# Mutating a minibinder against a Nudix hydrolase domain protein

The target was a Nudix hydrolase domain-containing protein from Chloroflexota.

Target sequence: MPQRDIRYQAAIVRDHHVLLVKVYDRTNGHQFWIFPGGGREPDEDAEACVRREVHEETSLTVIVERLLWVTPDIPEGGYTWLHTYLCRVVTGEARPGSDPDDAHDELATIRDVAWFDLRDPAQWNPELAAAKATPPLLHQLRSLLGYAS

Starting binder sequence: MSESERAASSFERFMEVLEEMAKEVKESGLSPKEVFEKNKGELRKVFQDFYGDAGEEFSDEHLFRYLESYLRSQ

In silico complex, binder last:
Amino acid sequence: MPQRDIRYQAAIVRDHHVLLVKVYDRTNGHQFWIFPGGGREPDEDAEACVRREVHEETSLTVIVERLLWVTPDIPEGGYTWLHTYLCRVVTGEARPGSDPDDAHDELATIRDVAWFDLRDPAQWNPELAAAKATPPLLHQLRSLLGYAS
Amino acid sequence: MSESERAASSFERFMEVLEEMAKEVKESGLSPKEVFEKNKGELRKVFQDFYGDAGEEFSDEHLFRYLESYLRSQ
Repeated sequence: MPQRDIRYQAAIVRDHHVLLVKVYDRTNGHQFWIFPGGGREPDEDAEACVRREVHEETSLTVIVERLLWVTPDIPEGGYTWLHTYLCRVVTGEARPGSDPDDAHDELATIRDVAWFDLRDPAQWNPELAAAKATPPLLHQLRSLLGYAS
Repeated sequence: MSESERAASSFERFMEVLEEMAKEVKESGLSPKEVFEKNKGELRKVFQDFYGDAGEEFSDEHLFRYLESYLRSQ
């Protein structure tokens, strides 16, 4: 099955924490923590996509600072590549998006948002620690931002 | 080496392996599938180094899609 090509996603960092969203996938009943993000709309550039997806999923307005990496998605992730951007909060309080029409994936819903402390992975909740794709990217983020020493 | 440093190094190696495979496709006359079959063990290993146990159950067909996508983007 052809997958969507690129997921544009945000590493939103504030006060030593990164924001993740918990997604419920109605096609298989699985829940997992992931960076907020999704696929581009027609005529949308990558940074506009990131800002839109973040707002839809978390209620935050952010600015995109820079592209951090291009990494492969896992097979179950639904994309081929993940493009992860460093973002900073401009305004808002993080909470799950409430408008179904703003959801980026018709068969998935945002169930929760939470800030995770980059300084201490041992304190991450068990659901995050057990996720397949997100912890490697979080460890990559920790290394980049100087938390992994 | 910390877990975070190991993950970053493994991803860089994953992309290097794809680049080397794409170069071989262009230079050798072999098909992308043939080049993949020759090199898929290394590609799988560095993918598994990045994703840990989560990367152990990737099908060859899925891994091959990374090479196809990479070639398409050239």

All structures and binding outcomes here were computed, and none was measured.

## Design 1: position 51

Mutating the binder from Y to W at position 51, in helix 2, left predicted affinity about level. Y51 had hydrogen-bonded to the backbone of target P72 and rested against P72, I74, A133 and P136. The larger W51 also reached target D73 and L137 but lost the hydrogen bond, so gain and loss may have cancelled. The starting binder remained the baseline.

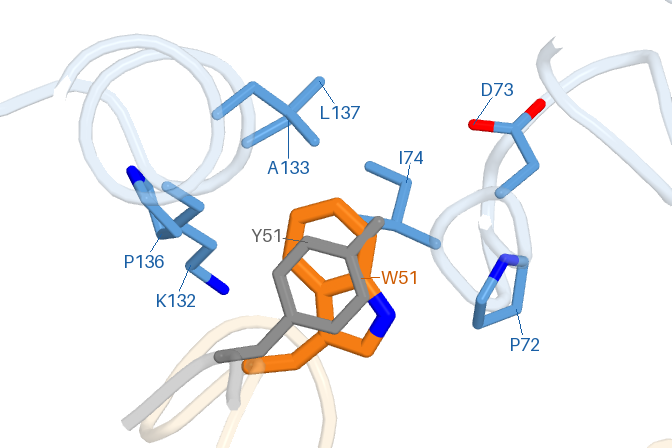
Y to W at position 51, with the old side chain in gray, the new one in orange, and target residues including P72, I74, A133 and P136 in blue. The close-ups each come from a single predicted structure, whose polar contacts are dashed; a bond that most other predictions lack is treated as absent in the text.

## Design 2: position 11

With F to N at position 11, in helix 1, predicted binding was much stronger. F11 had only leaned on target T71. N11 kept that contact, touched target Q140 and hydrogen-bonded to the backbone of target V70, while binder A7 gained contact with target H139. An amide can pair with the exposed backbone of a strand as a phenyl ring cannot, which probably contributed. This design became the baseline.

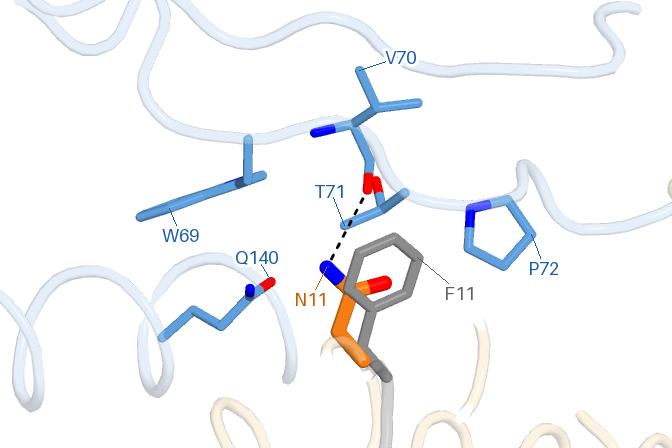
F to N at position 11, beside target V70, T71 and Q140.

## Design 3: position 51

Y to F at position 51 made predicted affinity fall sharply. Removing the hydroxyl cost the hydrogen bond to the target's P72 backbone, and the ring lost touch with A133 and P136, lying only against P72, D73 and I74. The hydroxyl may have held the ring where it could span both parts of the target. Y51 was retained.

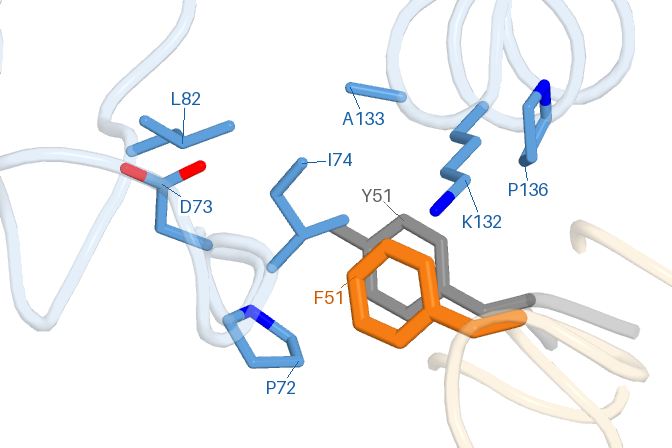
Y to F at position 51, with target P72, D73, I74, A133 and P136.

## Design 4: position 58

F to L at position 58, in a binder loop, was predicted to improve binding. Both side chains touched target P75, and binder F50 lost its contact with target T71. Leucine offers a suitable nonpolar surface for a proline ring, but the contacts did not explain the gain. L58 joined N11 in the baseline.

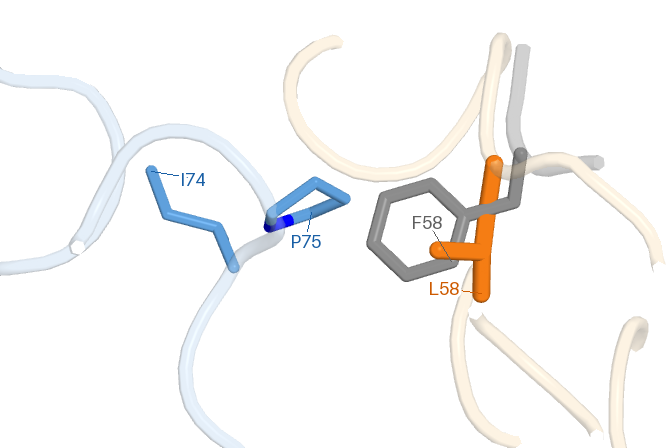
F to L at position 58, next to target I74 and P75.

## Design 5: position 51

On this baseline, Y to W at position 51 was far inferior by the score. W51 preserved the hydrogen bond to the target's P72 backbone and all of tyrosine's neighbours, adding D73, L82 and L137. Elsewhere, binder F50 regained target T71 and binder S4 lost target A148. The bulkier ring may have strained the fit, though the contacts showed no clear cause. A mutation that had been neutral in the starting binder was now costly, and it was dropped.

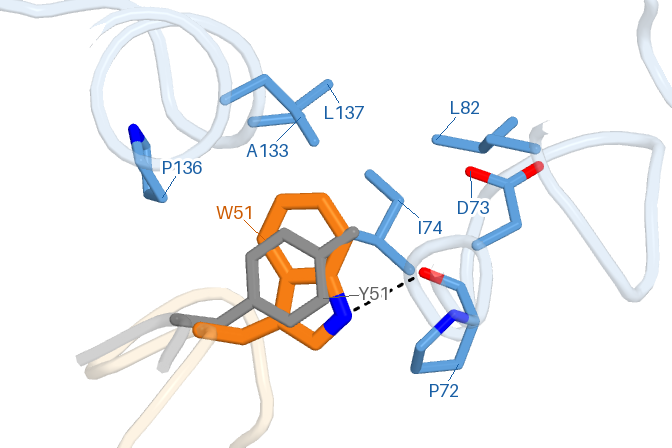
Y to W at position 51, among target P72, I74, L82, P136 and L137.

## Design 6: positions 18 and 66

Together, L to P at position 18 and Y to R at position 66 were predicted to impair binding severely. The binder could no longer be placed reliably on the target. Previously, L18 in helix 1 had touched target W81, while Y66 in helix 3 lay against target P72, T80 and W81 and hydrogen-bonded to the D73 backbone. Proline tends to break helices, and arginine replaces an aromatic face with a flexible, charged chain. Either could have been responsible, and neither was kept.

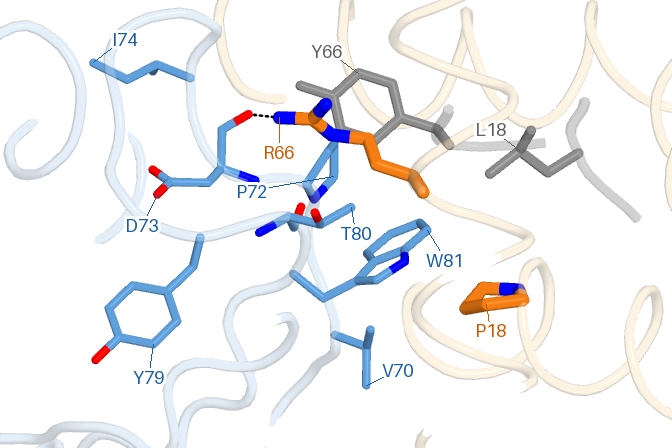
L to P at position 18 and Y to R at position 66, with target P72, D73, T80 and W81.

## Design 7: positions 7 and 57

Predicted affinity rose with A to V at position 7 and E to N at position 57. In helix 1, V7 extended alanine's contact with target H139 to P136, plausibly filling more space along that target helix. Loop position 57 had no stable target contact with either residue.

Binder E5, A8 and F50 also gained contacts with target A148, Q140 and T71, respectively. Binder S4 drew away from target S143 and A148, and binder S69 lost a hydrogen bond to target D5. The effects of the mutations could not be separated, and both entered the baseline.

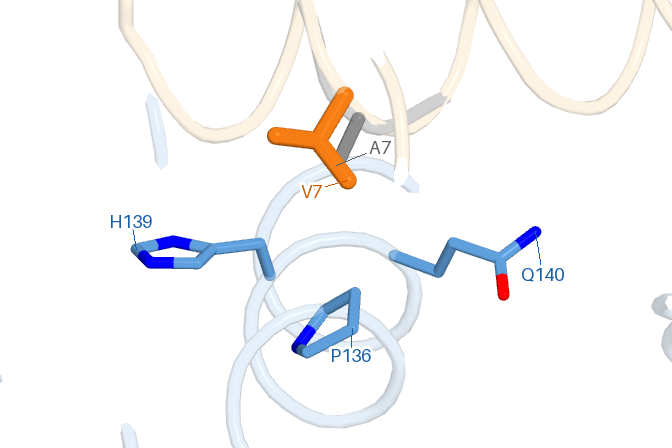
A to V at position 7, facing target P136, H139 and Q140.

## Design 8: position 51

Y to W at position 51 gave weaker predicted binding on the updated baseline. Here Y51 had hydrogen-bonded to the backbones of both target P72 and I74. W51 kept the P72 bond and spread onto target D73, L82 and L137, but gave up the I74 bond and the contact with K132. Binder F50 also shifted from target P136 to L137. Broader contact again brought no benefit, suggesting that tyrosine's shape and hydroxyl fitted better. The baseline stood.

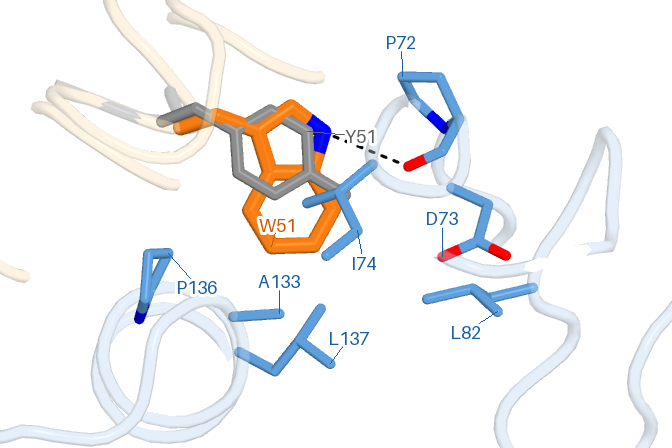
Y to W at position 51, surrounded by target P72, D73, I74, A133 and L137.

## Design 9: position 8

A to F at position 8, in helix 1, was predicted to be harmful. A8 had touched target Q140, and the ring additionally reached S143 and L144. However, binder E5 lost target A148, and binder Y51 lost both its bond to the target's I74 backbone and its contact with K132. The added bulk may have nudged the binder out of position, so alanine stayed.

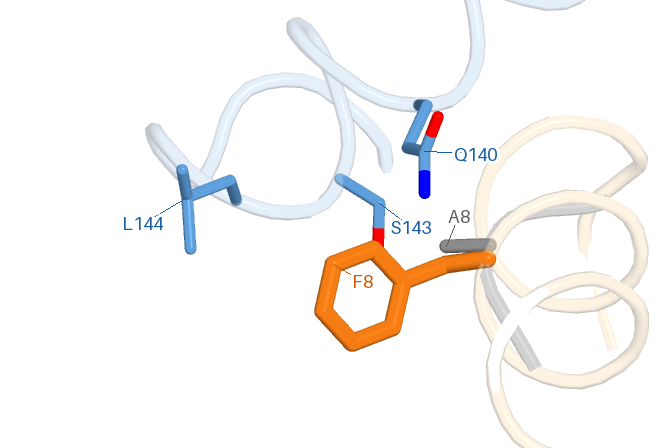
A to F at position 8, against target Q140, S143 and L144.

## Design 10: position 47

The score hardly moved with F to Y at position 47, in helix 2. Y47 kept phenylalanine's contact with target P72, reached P75 and hydrogen-bonded to the D73 backbone. Meanwhile, binder Y51 lost its bond to target I74 and its contact with K132, and binder N11 lost target Q140. The new bond seemed to be a trade, and the mutation was not adopted.

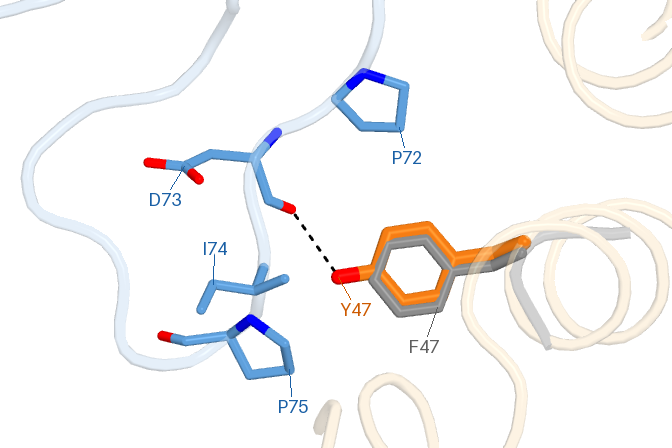
F to Y at position 47, near target P72, D73 and P75.

## Design 11: position 3

E to V at position 3 was predicted to be harmless, without helping. At the start of helix 1, either residue touched only target H139, suggesting that this contact did not depend on glutamate's charge. The baseline kept E3.

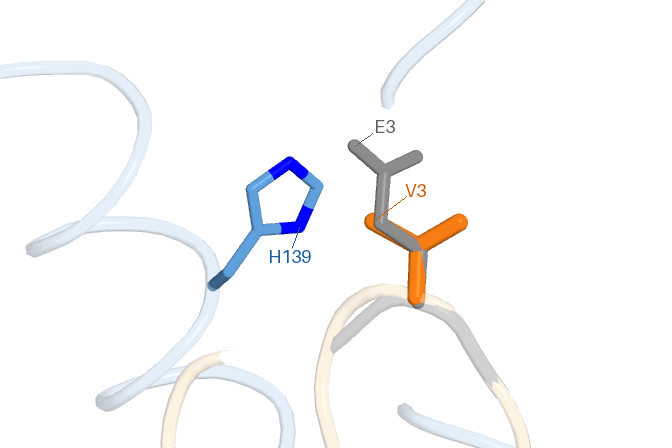
E to V at position 3, beside target H139.

## Design 12: position 72

Predicted binding was essentially unchanged by R to E at position 72, in the binder's helix 3. Neither residue made lasting contact with the target, which probably explained why reversing the charge mattered little. Binder N11 lost target Q140 at no evident cost. The mutation was left out.

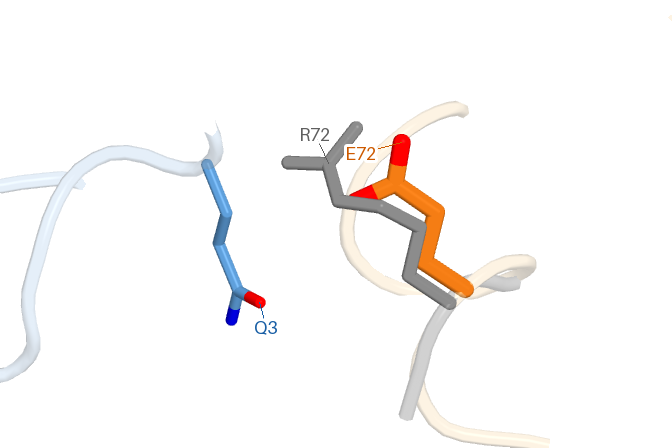
R to E at position 72 of the binder, shown with target Q3.

## Design 13: position 50

F to Y at position 50, in helix 2, neither raised nor lowered predicted affinity appreciably. The ring still lay against target T71, P136 and Q140, and Y50 added a hydrogen bond to Q140. Binder R65 and S69 gained bonds to target Q3 and D5, while binder N11 lost Q140. Such bonds may barely repay the cost of displacing water from polar groups. F50 remained.

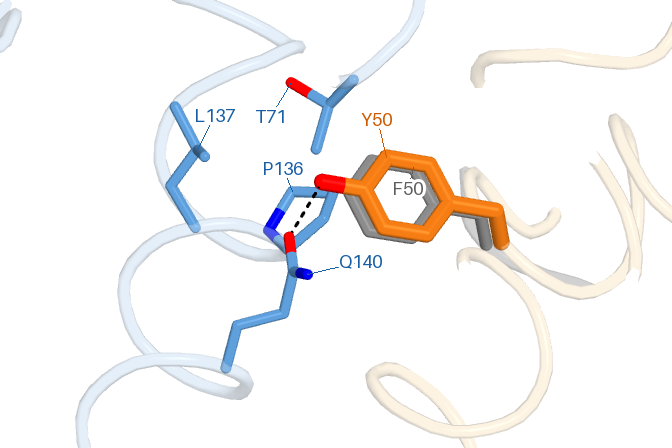
F to Y at position 50, with target T71, P136 and Q140.

## Design 14: positions 50 and 66

Combining F to I at position 50 with Y to W at position 66 made predicted binding much weaker. Where F50 had covered target T71, P136 and Q140, the shorter I50 only grazed P72 and P136. W66 still lay against target P72, T80 and W81, but its backbone hydrogen bond went to T80 instead of D73. Binder Y51 also lost its bond to target I74. Both reduced packing and rearranged bonds were plausible causes, so neither mutation could be singled out. Both were discarded.

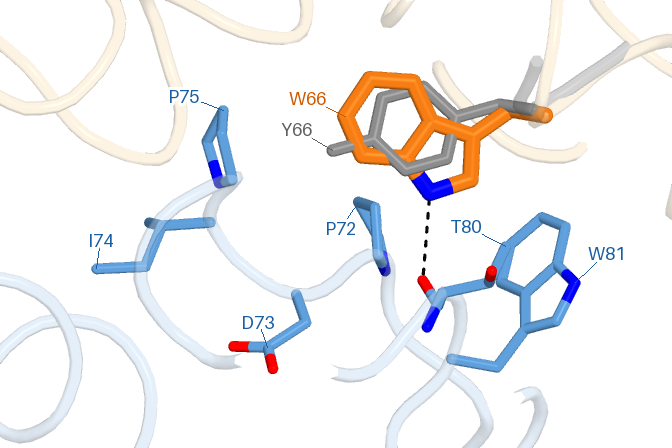
Y to W at position 66, among target P72, D73, T80 and W81.

## Design 15: position 3

E to L at position 3 scored about the same as the baseline. Like glutamate and valine, leucine touched only target H139. A larger nonpolar side chain apparently found nothing more to bury at this edge, and E3 stayed.

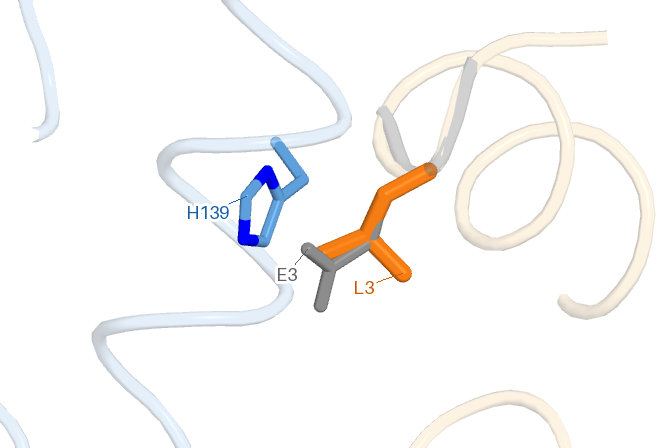
E to L at position 3, next to target H139.

## Design 16: position 58

With L to Y at position 58, predicted affinity held steady. L58 had touched only target P75, whereas Y58 also reached I74 and E76 and hydrogen-bonded to E76 and K132. Those charged partners may have been equally well satisfied by water. The result also argued against ring size alone explaining why leucine had outscored phenylalanine. L58 was kept.

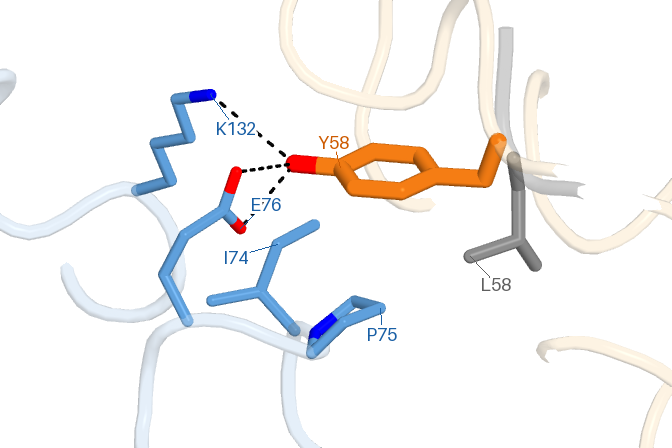
L to Y at position 58, with target I74, P75, E76 and K132.

## The overall best design

Design 7 finished as the best, with a confidently modelled interface and much stronger predicted binding than the start. It carried A to V at position 7, F to N at position 11, E to N at position 57 and F to L at position 58.

Final binder sequence: MSESERVASSNERFMEVLEEMAKEVKESGLSPKEVFEKNKGELRKVFQDFYGDAGENLSDEHLFRYLESYLRSQ

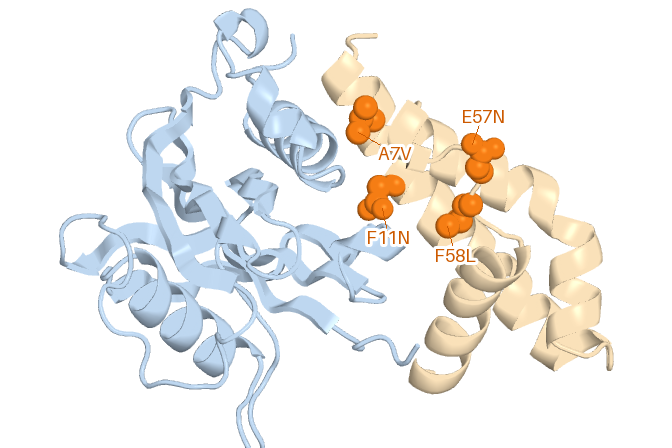
The final complex, with the target in pale blue, the binder in pale orange and the side chains that differ from the start as orange spheres.

## What the target wants from a binder

The predictions favor polar groups that meet the target's backbone from V70 to I74, surrounded by nonpolar packing. At binder position 11, asparagine is preferred to phenylalanine and bonds to target V70. Position 51 favors tyrosine, which bonds to target P72 and I74 while reaching A133 and P136.

In the modelled interface, binder F14, M15, L18 and Y66 gather around target W81, with Y66 also bonding to the D73 backbone. Positions 18 and 66 changed only in paired mutations, so their individual needs remain uncertain. Binder positions 47 and 50 accept either F or Y, and position 58 suits L or Y against target P75. Along the target helix from P136 to Q140, the predictions favor compact binder residues: A8, and V7, whose benefit was seen only together with N57. Binder positions 3 and 72 tolerated the changes tried.

The predictions argue against F or W at position 51, F at position 8, and the pairings of P18 with R66 and I50 with W66. They favor preserving the backbone hydrogen bonds and the fit around them, since extra contacts alone often failed to raise predicted affinity.